The target is a bacterial KTSC domain-containing protein, or possibly one domain of it. Its binding site spans a helix, several strands and nearby loops, mixing aromatic side chains with charged ones.

Target sequence: MKMLIAFGLLFSTPLYADEVDSSIYNCTHKDTSLVRQVMITHQYPGCHVTYIKADETGNKTSKVLWRAQKSTNYCDNKGFDFVEETLQKKYGWVCVDDKNK

The starting design is a helical minibinder of 94 residues: SEMLELLKKAIEKENIPPPQREILRESVEIAESVEDPKLQAQLLSLISDAEIYAGDGITLEQMRLLKDAVLALARGEISDEEANAFLAEVFKNN

The two are predicted to dock like this:
Amino acid sequence: MKMLIAFGLLFSTPLYADEVDSSIYNCTHKDTSLVRQVMITHQYPGCHVTYIKADETGNKTSKVLWRAQKSTNYCDNKGFDFVEETLQKKYGWVCVDDKNK
Amino acid sequence: SEMLELLKKAIEKENIPPPQREILRESVEIAESVEDPKLQAQLLSLISDAEIYAGDGITLEQMRLLKDAVLALARGEISDEEANAFLAEVFKNN
């Protein structure tokens, strides 16, 4: 392992900077070319869920719908419920978890 | 369209104050009157996204602003991108 560990690493590098990990649902609807995404972002110890809309020209708008300061599970539950109950069941979107991207 | 029928059902089932619900009905009626299926889908998506952005509730003023955006988009006075940016601004503090 060729790790660059310099003296003062604990004092001069933000190794303890927030670690960010995201999962994404891509949502489409048969009646339109409009696209929606739901991004569940873990930023230990917290998280947020972002709703992303793309128009036909590729421009995106987004809104953070939920956030938590001390839980990542909160956003997993909120994001999954939003995808299943709101986008899919209420509004007819088909959402796919982008695990292979 | 499936989007239209699902949205009509949703606005009647939601716990929405009567004045706000009436404005939602008017907005859906505007979308229903549009013959272009692409524009109709954009209008229906704009309306459903207001509920999503608002979360727990939409104020009467926010609902009036939503209808203004629906009308402007339906008339071609603004683009879908402009309508969505406006919507995000209306609900930025929700």

At the outset, the binder's helix 1 lies against the target's His29, Lys30, Lys90 and Tyr91. Helix 3 reaches both the target's helix and its strand residues Arg36, Tyr51 and Lys53, while helix 5 also meets the strands. All structures and binding outcomes here are computed predictions, with no measurements behind them. Each candidate is made from, and compared with, the incumbent, the best design so far.

## Candidate 1: I52Q+Y53R+E81N

Owing to I52Q+Y53R+E81N, the complex is predicted to weaken greatly. In the incumbent, Ile52 nestles among the target's Tyr51, Leu65, Phe82, Thr86 and Tyr91. Binder Tyr53 rests on the strands, and Glu81 hydrogen-bonds to target Asn59. The candidate cannot be placed reliably. A polar glutamine probably suits that hydrophobic patch poorly, though no replacement is tested alone.

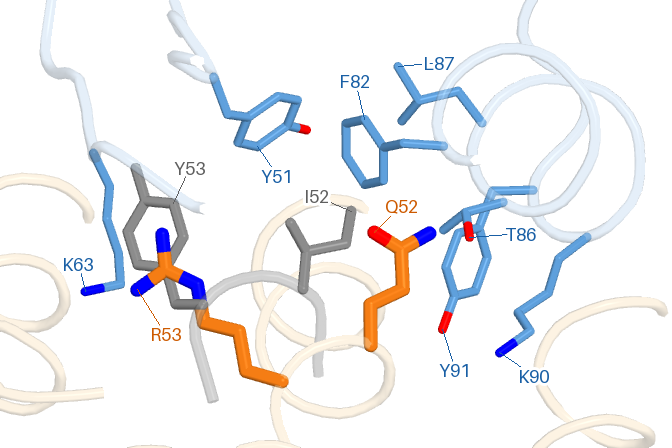
I52Q and Y53R laid onto the earlier pose, with old side chains gray, new ones orange and target residues, including Tyr51, Lys63 and Phe82, blue. Each close-up shows one of several predicted models, with close polar atoms joined by dashes; some don't hold up in repeat predictions, and the text doesn't count them.

## Candidate 2: S48I

Grafting S48I onto the incumbent greatly improves its predicted grip. Ser48, in binder helix 3, touches only the target's Tyr91, whereas isoleucine also reaches Trp93. A larger, nonpolar side chain plausibly covers these rings better, even though binder Ile52 gives up contact with target Thr86 and Tyr91. S48I is carried forward.

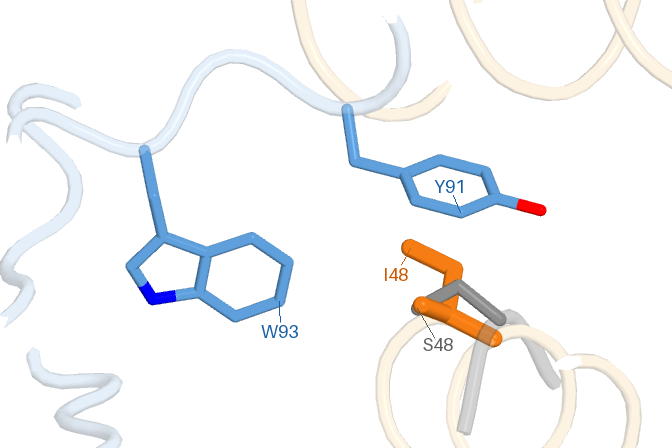
S48I beside the target's Tyr91 and Trp93.

## Candidate 3: E2D+M3Q+A10D

E2D+M3Q+A10D is expected to render the binder far less potent at binding. In helix 1, Asp2 keeps the salt bridge to target Lys30, and Asp10 adds one to Lys90. Binder Met3 lies against the target's His29, Leu34 and Trp93; glutamine keeps only His29 of these and hydrogen-bonds to the Tyr91 backbone. Lost hydrophobic packing may outweigh the new polar contacts, but the three effects cannot be separated.

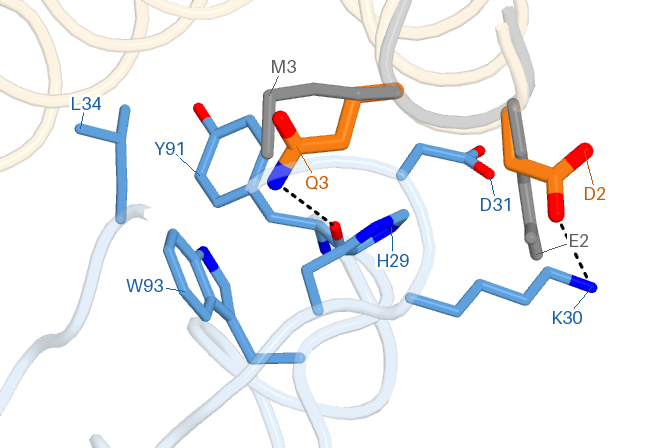
M3Q and E2D with the target's His29, Lys30, Leu34 and Trp93.

## Candidate 4: A85E

The A85E variant is modelled as a worse binder than the incumbent. Neither alanine nor glutamate at this helix 5 position holds a lasting contact with the target. Elsewhere, binder Ala41 leaves target Thr32 and binder Ser45 loses its hydrogen bond to Arg36, while Glu2 gains packing against target Lys30. The harm therefore appears indirect.

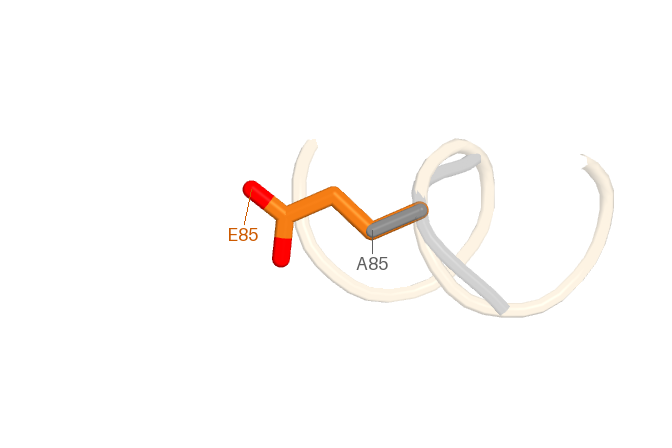
A85E, with no target residue near enough to draw.

## Candidate 5: E51R

According to the prediction, E51R binds about as well as the incumbent. Glu51 in binder helix 3 hydrogen-bonds to target Tyr91, which arginine only grazes. The bond from binder Ser45 to target Arg36 also disappears, so neither hydrogen bond seems essential. A tie leaves the incumbent in place.

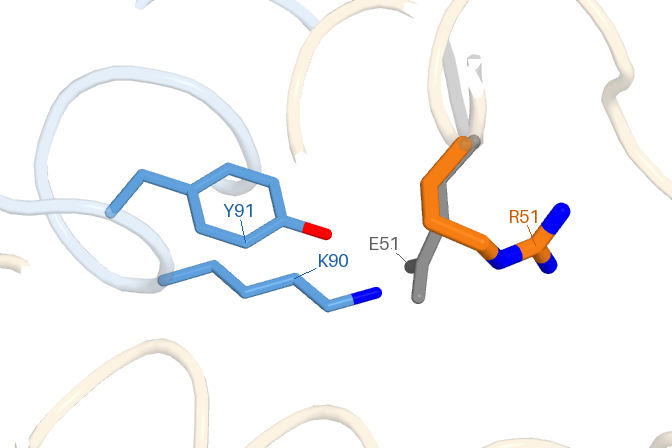
E51R near the target's Lys90 and Tyr91.

## Candidate 6: D49M

With D49M, the modelled complex weakens sharply. Asp49 in binder helix 3 forms salt bridges with the target's Arg36 and Lys53 and a hydrogen bond with Tyr51. Methionine yields no dependable binding arrangement. The likely reason is that an uncharged side chain cannot replace a carboxylate serving two positive neighbours and a hydroxyl.

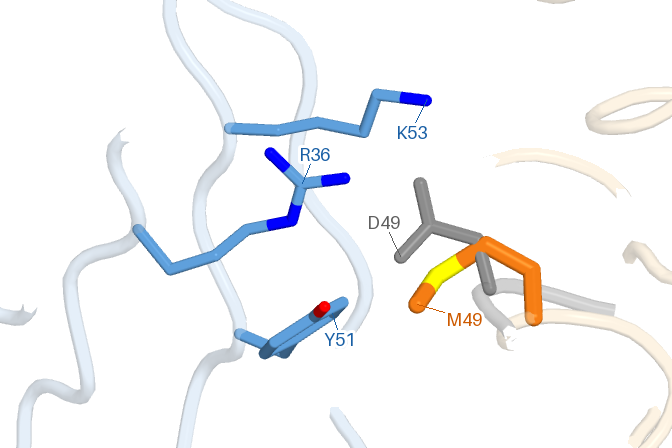
D49M laid onto the earlier pose, with the target's Arg36, Tyr51 and Lys53.

## Candidate 7: N94W

Adding N94W to the incumbent loosens its computed grip. The binder's terminal residue keeps its backbone hydrogen bond with target Lys63, and tryptophan adds packing against that lysine. Binder Glu51 loses its bond to target Tyr91, but E51R shed that without penalty, so the contacts leave this decline unexplained.

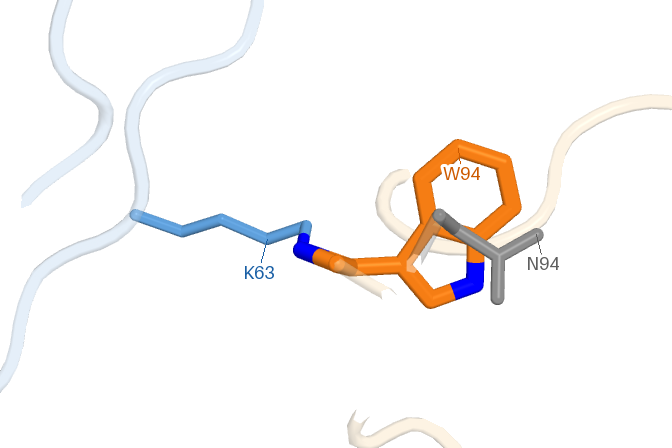
N94W beside the target's Lys63.

## Candidate 8: A41R

A41R is predicted to leave the binder about equally potent. Ala41 in helix 3 sits against target Thr32, while arginine leans on neighbouring Asp31 instead, without forming a salt bridge. Trading one loop contact for another seems to gain nothing, and alanine stays.

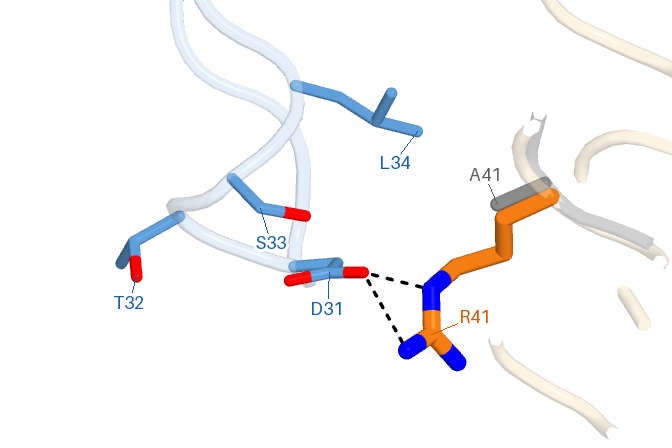
A41R by the target loop from Asp31 to Leu34.

## Candidate 9: L6V

The L6V variant is computed to be a worse binder than the incumbent. Both leucine and valine at this helix 1 position touch target Tyr91, so the contacts alone give no reason. Valine is shorter and less comfortable in helices, either of which could matter.

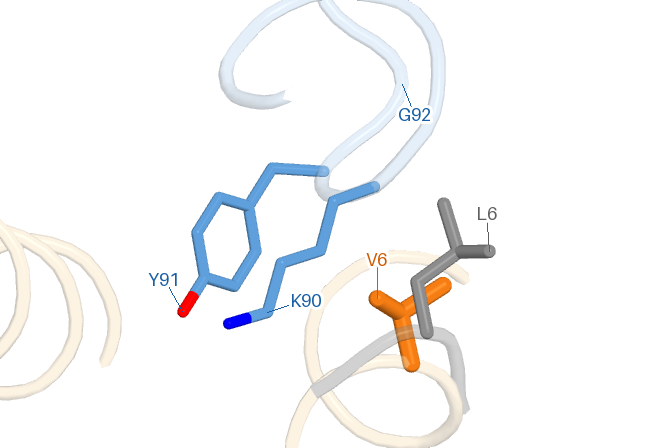
L6V with the target's Lys90, Tyr91 and Gly92.

## Candidate 10: A88L

The prediction has A88L binding better than the incumbent. Ala88 in binder helix 5 has no stable partner, but leucine reaches target Lys63. Lysine carries a hydrocarbon stem below its charged tip, which probably offers leucine a useful surface. The bond from binder Glu51 to target Tyr91 again drops out. A88L joins S48I in the incumbent.

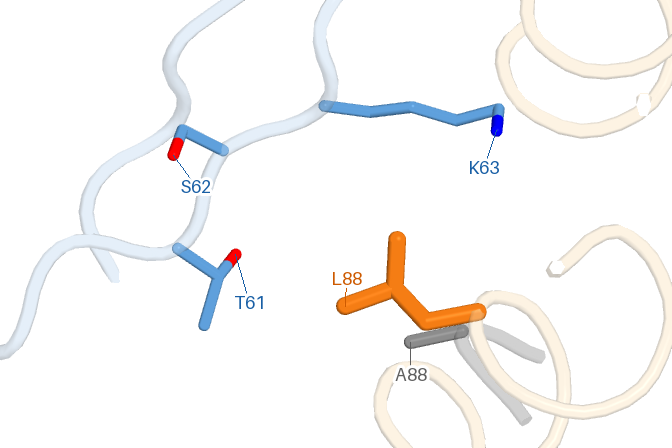
A88L with the target's Thr61, Ser62 and Lys63.

## Candidate 11: A41L+N84I+F91L

Owing to A41L+N84I+F91L, the predicted complex becomes much weaker. Binder Leu41 adds contact with target Asp31. In helix 5, Ile84 lies against target Lys53 and Thr61 but lacks asparagine's hydrogen bond to Lys53, and Leu91 loses the backbone hydrogen bond that Phe91 makes with target Lys63. Binder Asp49 also stops packing against target Tyr51. Together, these losses along the strands may outweigh the added packing.

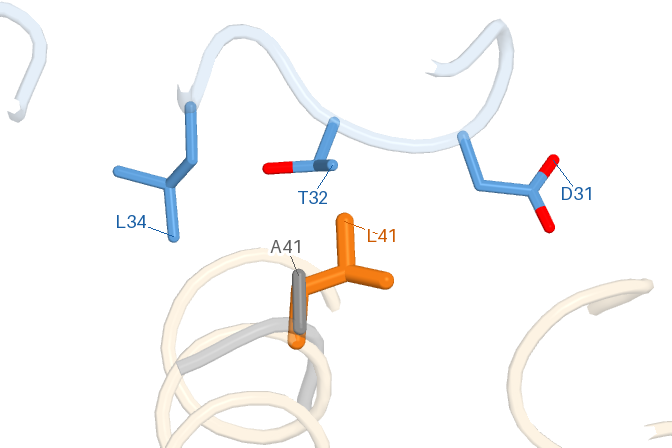
A41L with the target's Asp31, Thr32 and Leu34.

## Candidate 12: E2Y+D49N+L88M

Grafting on E2Y+D49N+L88M severely loosens the expected grip. No trustworthy placement emerges, so the new contacts are unknown. The replacements remove the charges that pair binder Glu2 with target Lys30 and binder Asp49 with Arg36 and Lys53, and alter the leucine resting on target Lys63. Alongside D49M, this suggests that position 49 needs its charge, although D49N is not isolated.

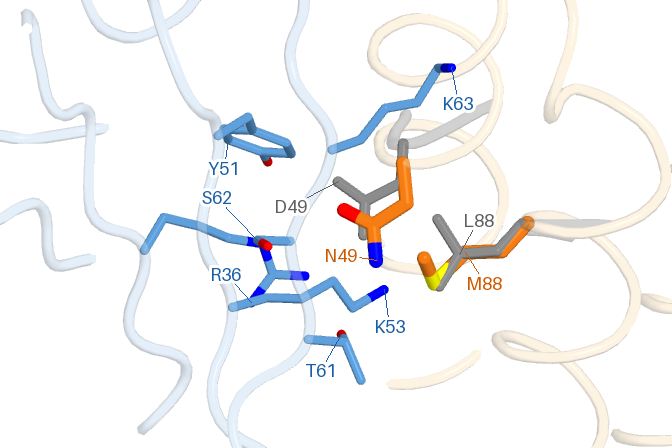
D49N and L88M laid onto the earlier pose, with the target's Arg36, Tyr51, Lys53 and Lys63.

## Candidate 13: A41Y+I48V+I52L

In the model, A41Y+I48V+I52L renders the binder far less potent. Along helix 3, Tyr41 still meets target Thr32, Val48 touches target Tyr91 and Trp93, and Leu52 exchanges target Leu65 for Tyr91. Target Lys90 loses binder Ala10 but gains a salt bridge with binder Glu51. These shifts do not clearly explain so large a drop; the isoleucines' exact shapes may matter.

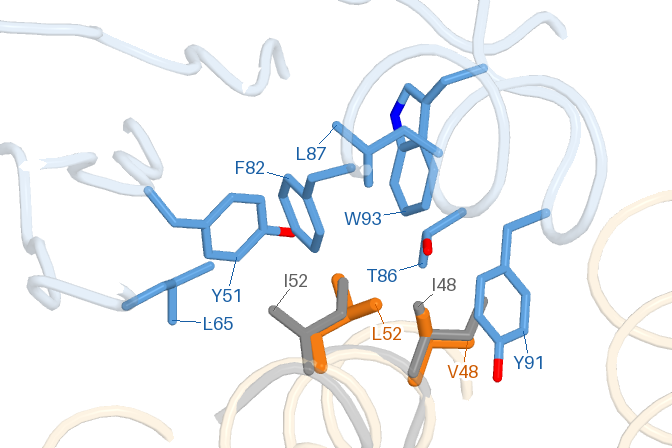
I52L and I48V among the target's Tyr51, Leu65, Phe82, Tyr91 and Trp93.

## Candidate 14: E2D+L6M+A41F

The E2D+L6M+A41F variant is predicted to be about as good a binder as the incumbent. Binder Asp2 preserves the salt bridge to Lys30. Met6 extends from target Tyr91 to Lys90 and Gly92, and Phe41 from target Thr32 to Asp31, Leu34 and Trp93. Broader contact brings no net benefit, perhaps because gains and costs cancel, and none of these replacements is kept.

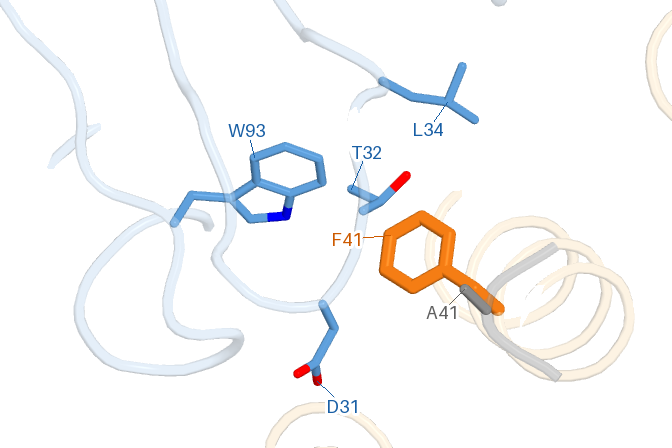
A41F with the target's Asp31, Thr32, Leu34 and Trp93.

## Candidate 15: L88T

According to the prediction, L88T binds worse than the incumbent. The shorter, more polar threonine fails to hold leucine's contact with target Lys63. Alanine also falls short here, supporting the inference that binder position 88 benefits from nonpolar reach.

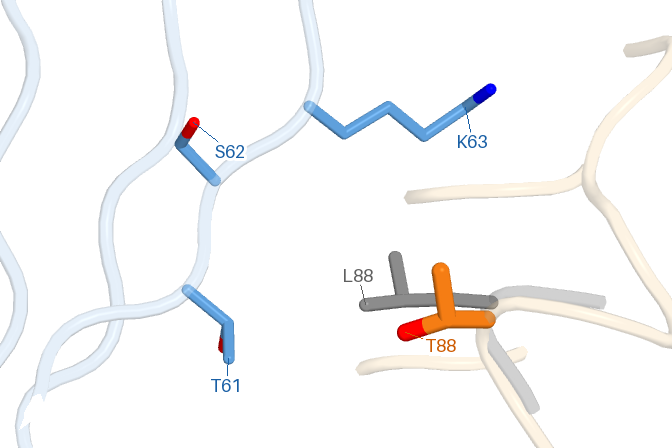
L88T near the target's Thr61, Ser62 and Lys63.

## Candidate 16: L7W+F91D+K92Q

With L7W+F91D+K92Q, the computed complex weakens drastically. In the incumbent, Leu7 only brushes target Tyr91 and Lys92 only brushes target Lys63, with which Phe91 forms a backbone hydrogen bond. The candidate's position on the target is uncertain. Both sets that replace Phe91 fare badly, hinting that its ring supports the binder's structure, but each includes other changes.

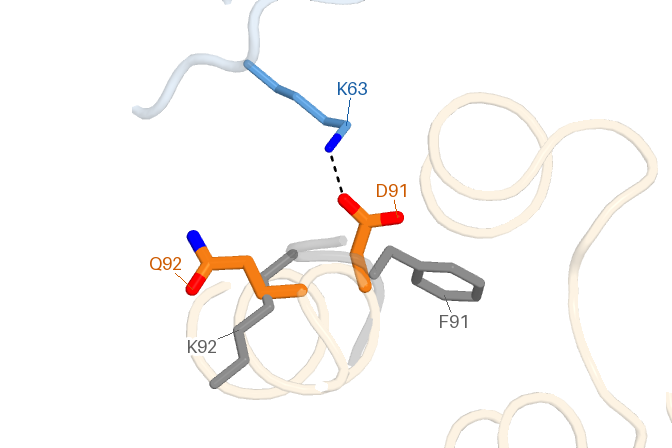
F91D and K92Q laid onto the earlier pose, beside the target's Lys63.

## Candidate 17: S45A+D80L+E89K

Grafting S45A+D80L+E89K onto the incumbent improves its predicted grip. Ala45 in helix 3, like serine, only skims target Leu34 and Arg36. In helix 5, Leu80 comes just within reach of target Leu34 and Asp55, while position 89 remains without a steady partner.

Elsewhere, binder Met3 gains contact with target Asp31, and Leu88 with target Thr61. Binder Glu81 hydrogen-bonds to Asn59 and no longer sits near the target's like-charged Asp55. A small repositioning with less repulsion could explain the gain, though no single replacement can be credited. All three are kept.

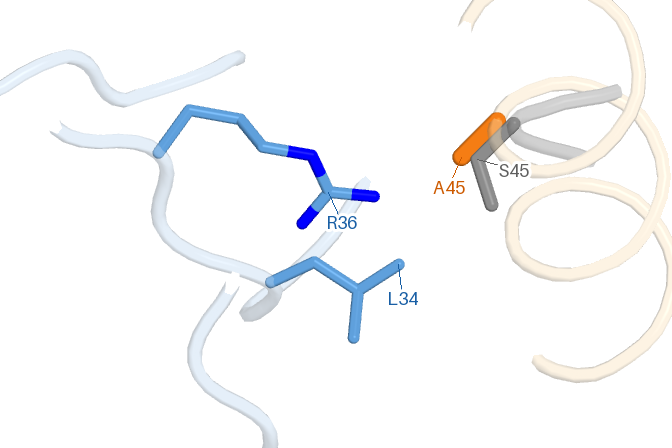
S45A near the target's Leu34 and Arg36.

## What this target wants

The best design carries S45A+S48I+D80L+A88L+E89K and is predicted to bind far better than the start: SEMLELLKKAIEKENIPPPQREILRESVEIAESVEDPKLQAQLLALIIDAEIYAGDGITLEQMRLLKDAVLALARGEISLEEANAFLLKVFKNN

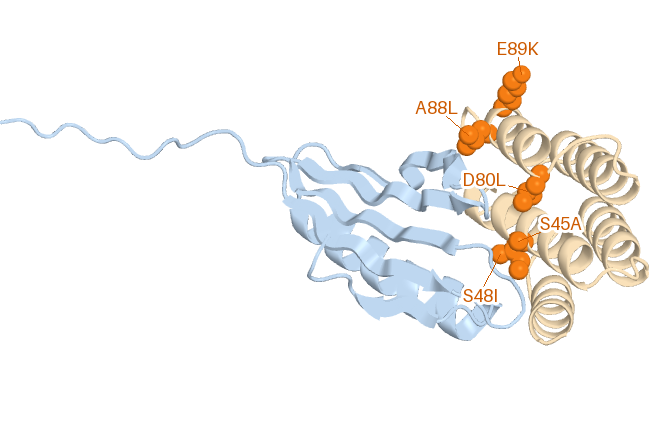
The whole final complex, with the target pale blue, the binder pale orange and side chains that differ from the start as orange spheres.

The predictions favor an interface centred on binder helix 3: isoleucine at 48 against target Tyr91 and near Trp93, and aspartate at 49 for the target's Arg36, Tyr51 and Lys53. They also favor keeping binder Ile52 on the hydrophobic patch and Tyr53 on the strands, although that evidence comes from combined replacements.

On the flanks, leucine is preferred at binder position 6, against target Tyr91, and at 88, against target Lys63. Combined changes more tentatively support retaining the binder's nonpolar Met3, hydrogen-bonding Asn84, aromatic Phe91 and an acid at position 2, and making helix 5 less acidic. Binder positions 41 and 51 accept some variation without benefit.

The predictions argue against neutralizing binder Asp49, putting polar groups at its hydrophobic contacts, shortening Leu6 or Leu88, and introducing glutamate at 85 or tryptophan at 94. Extra contact alone does not reliably improve predicted binding; the side chain's shape and charge also appear to need to suit the surface it meets.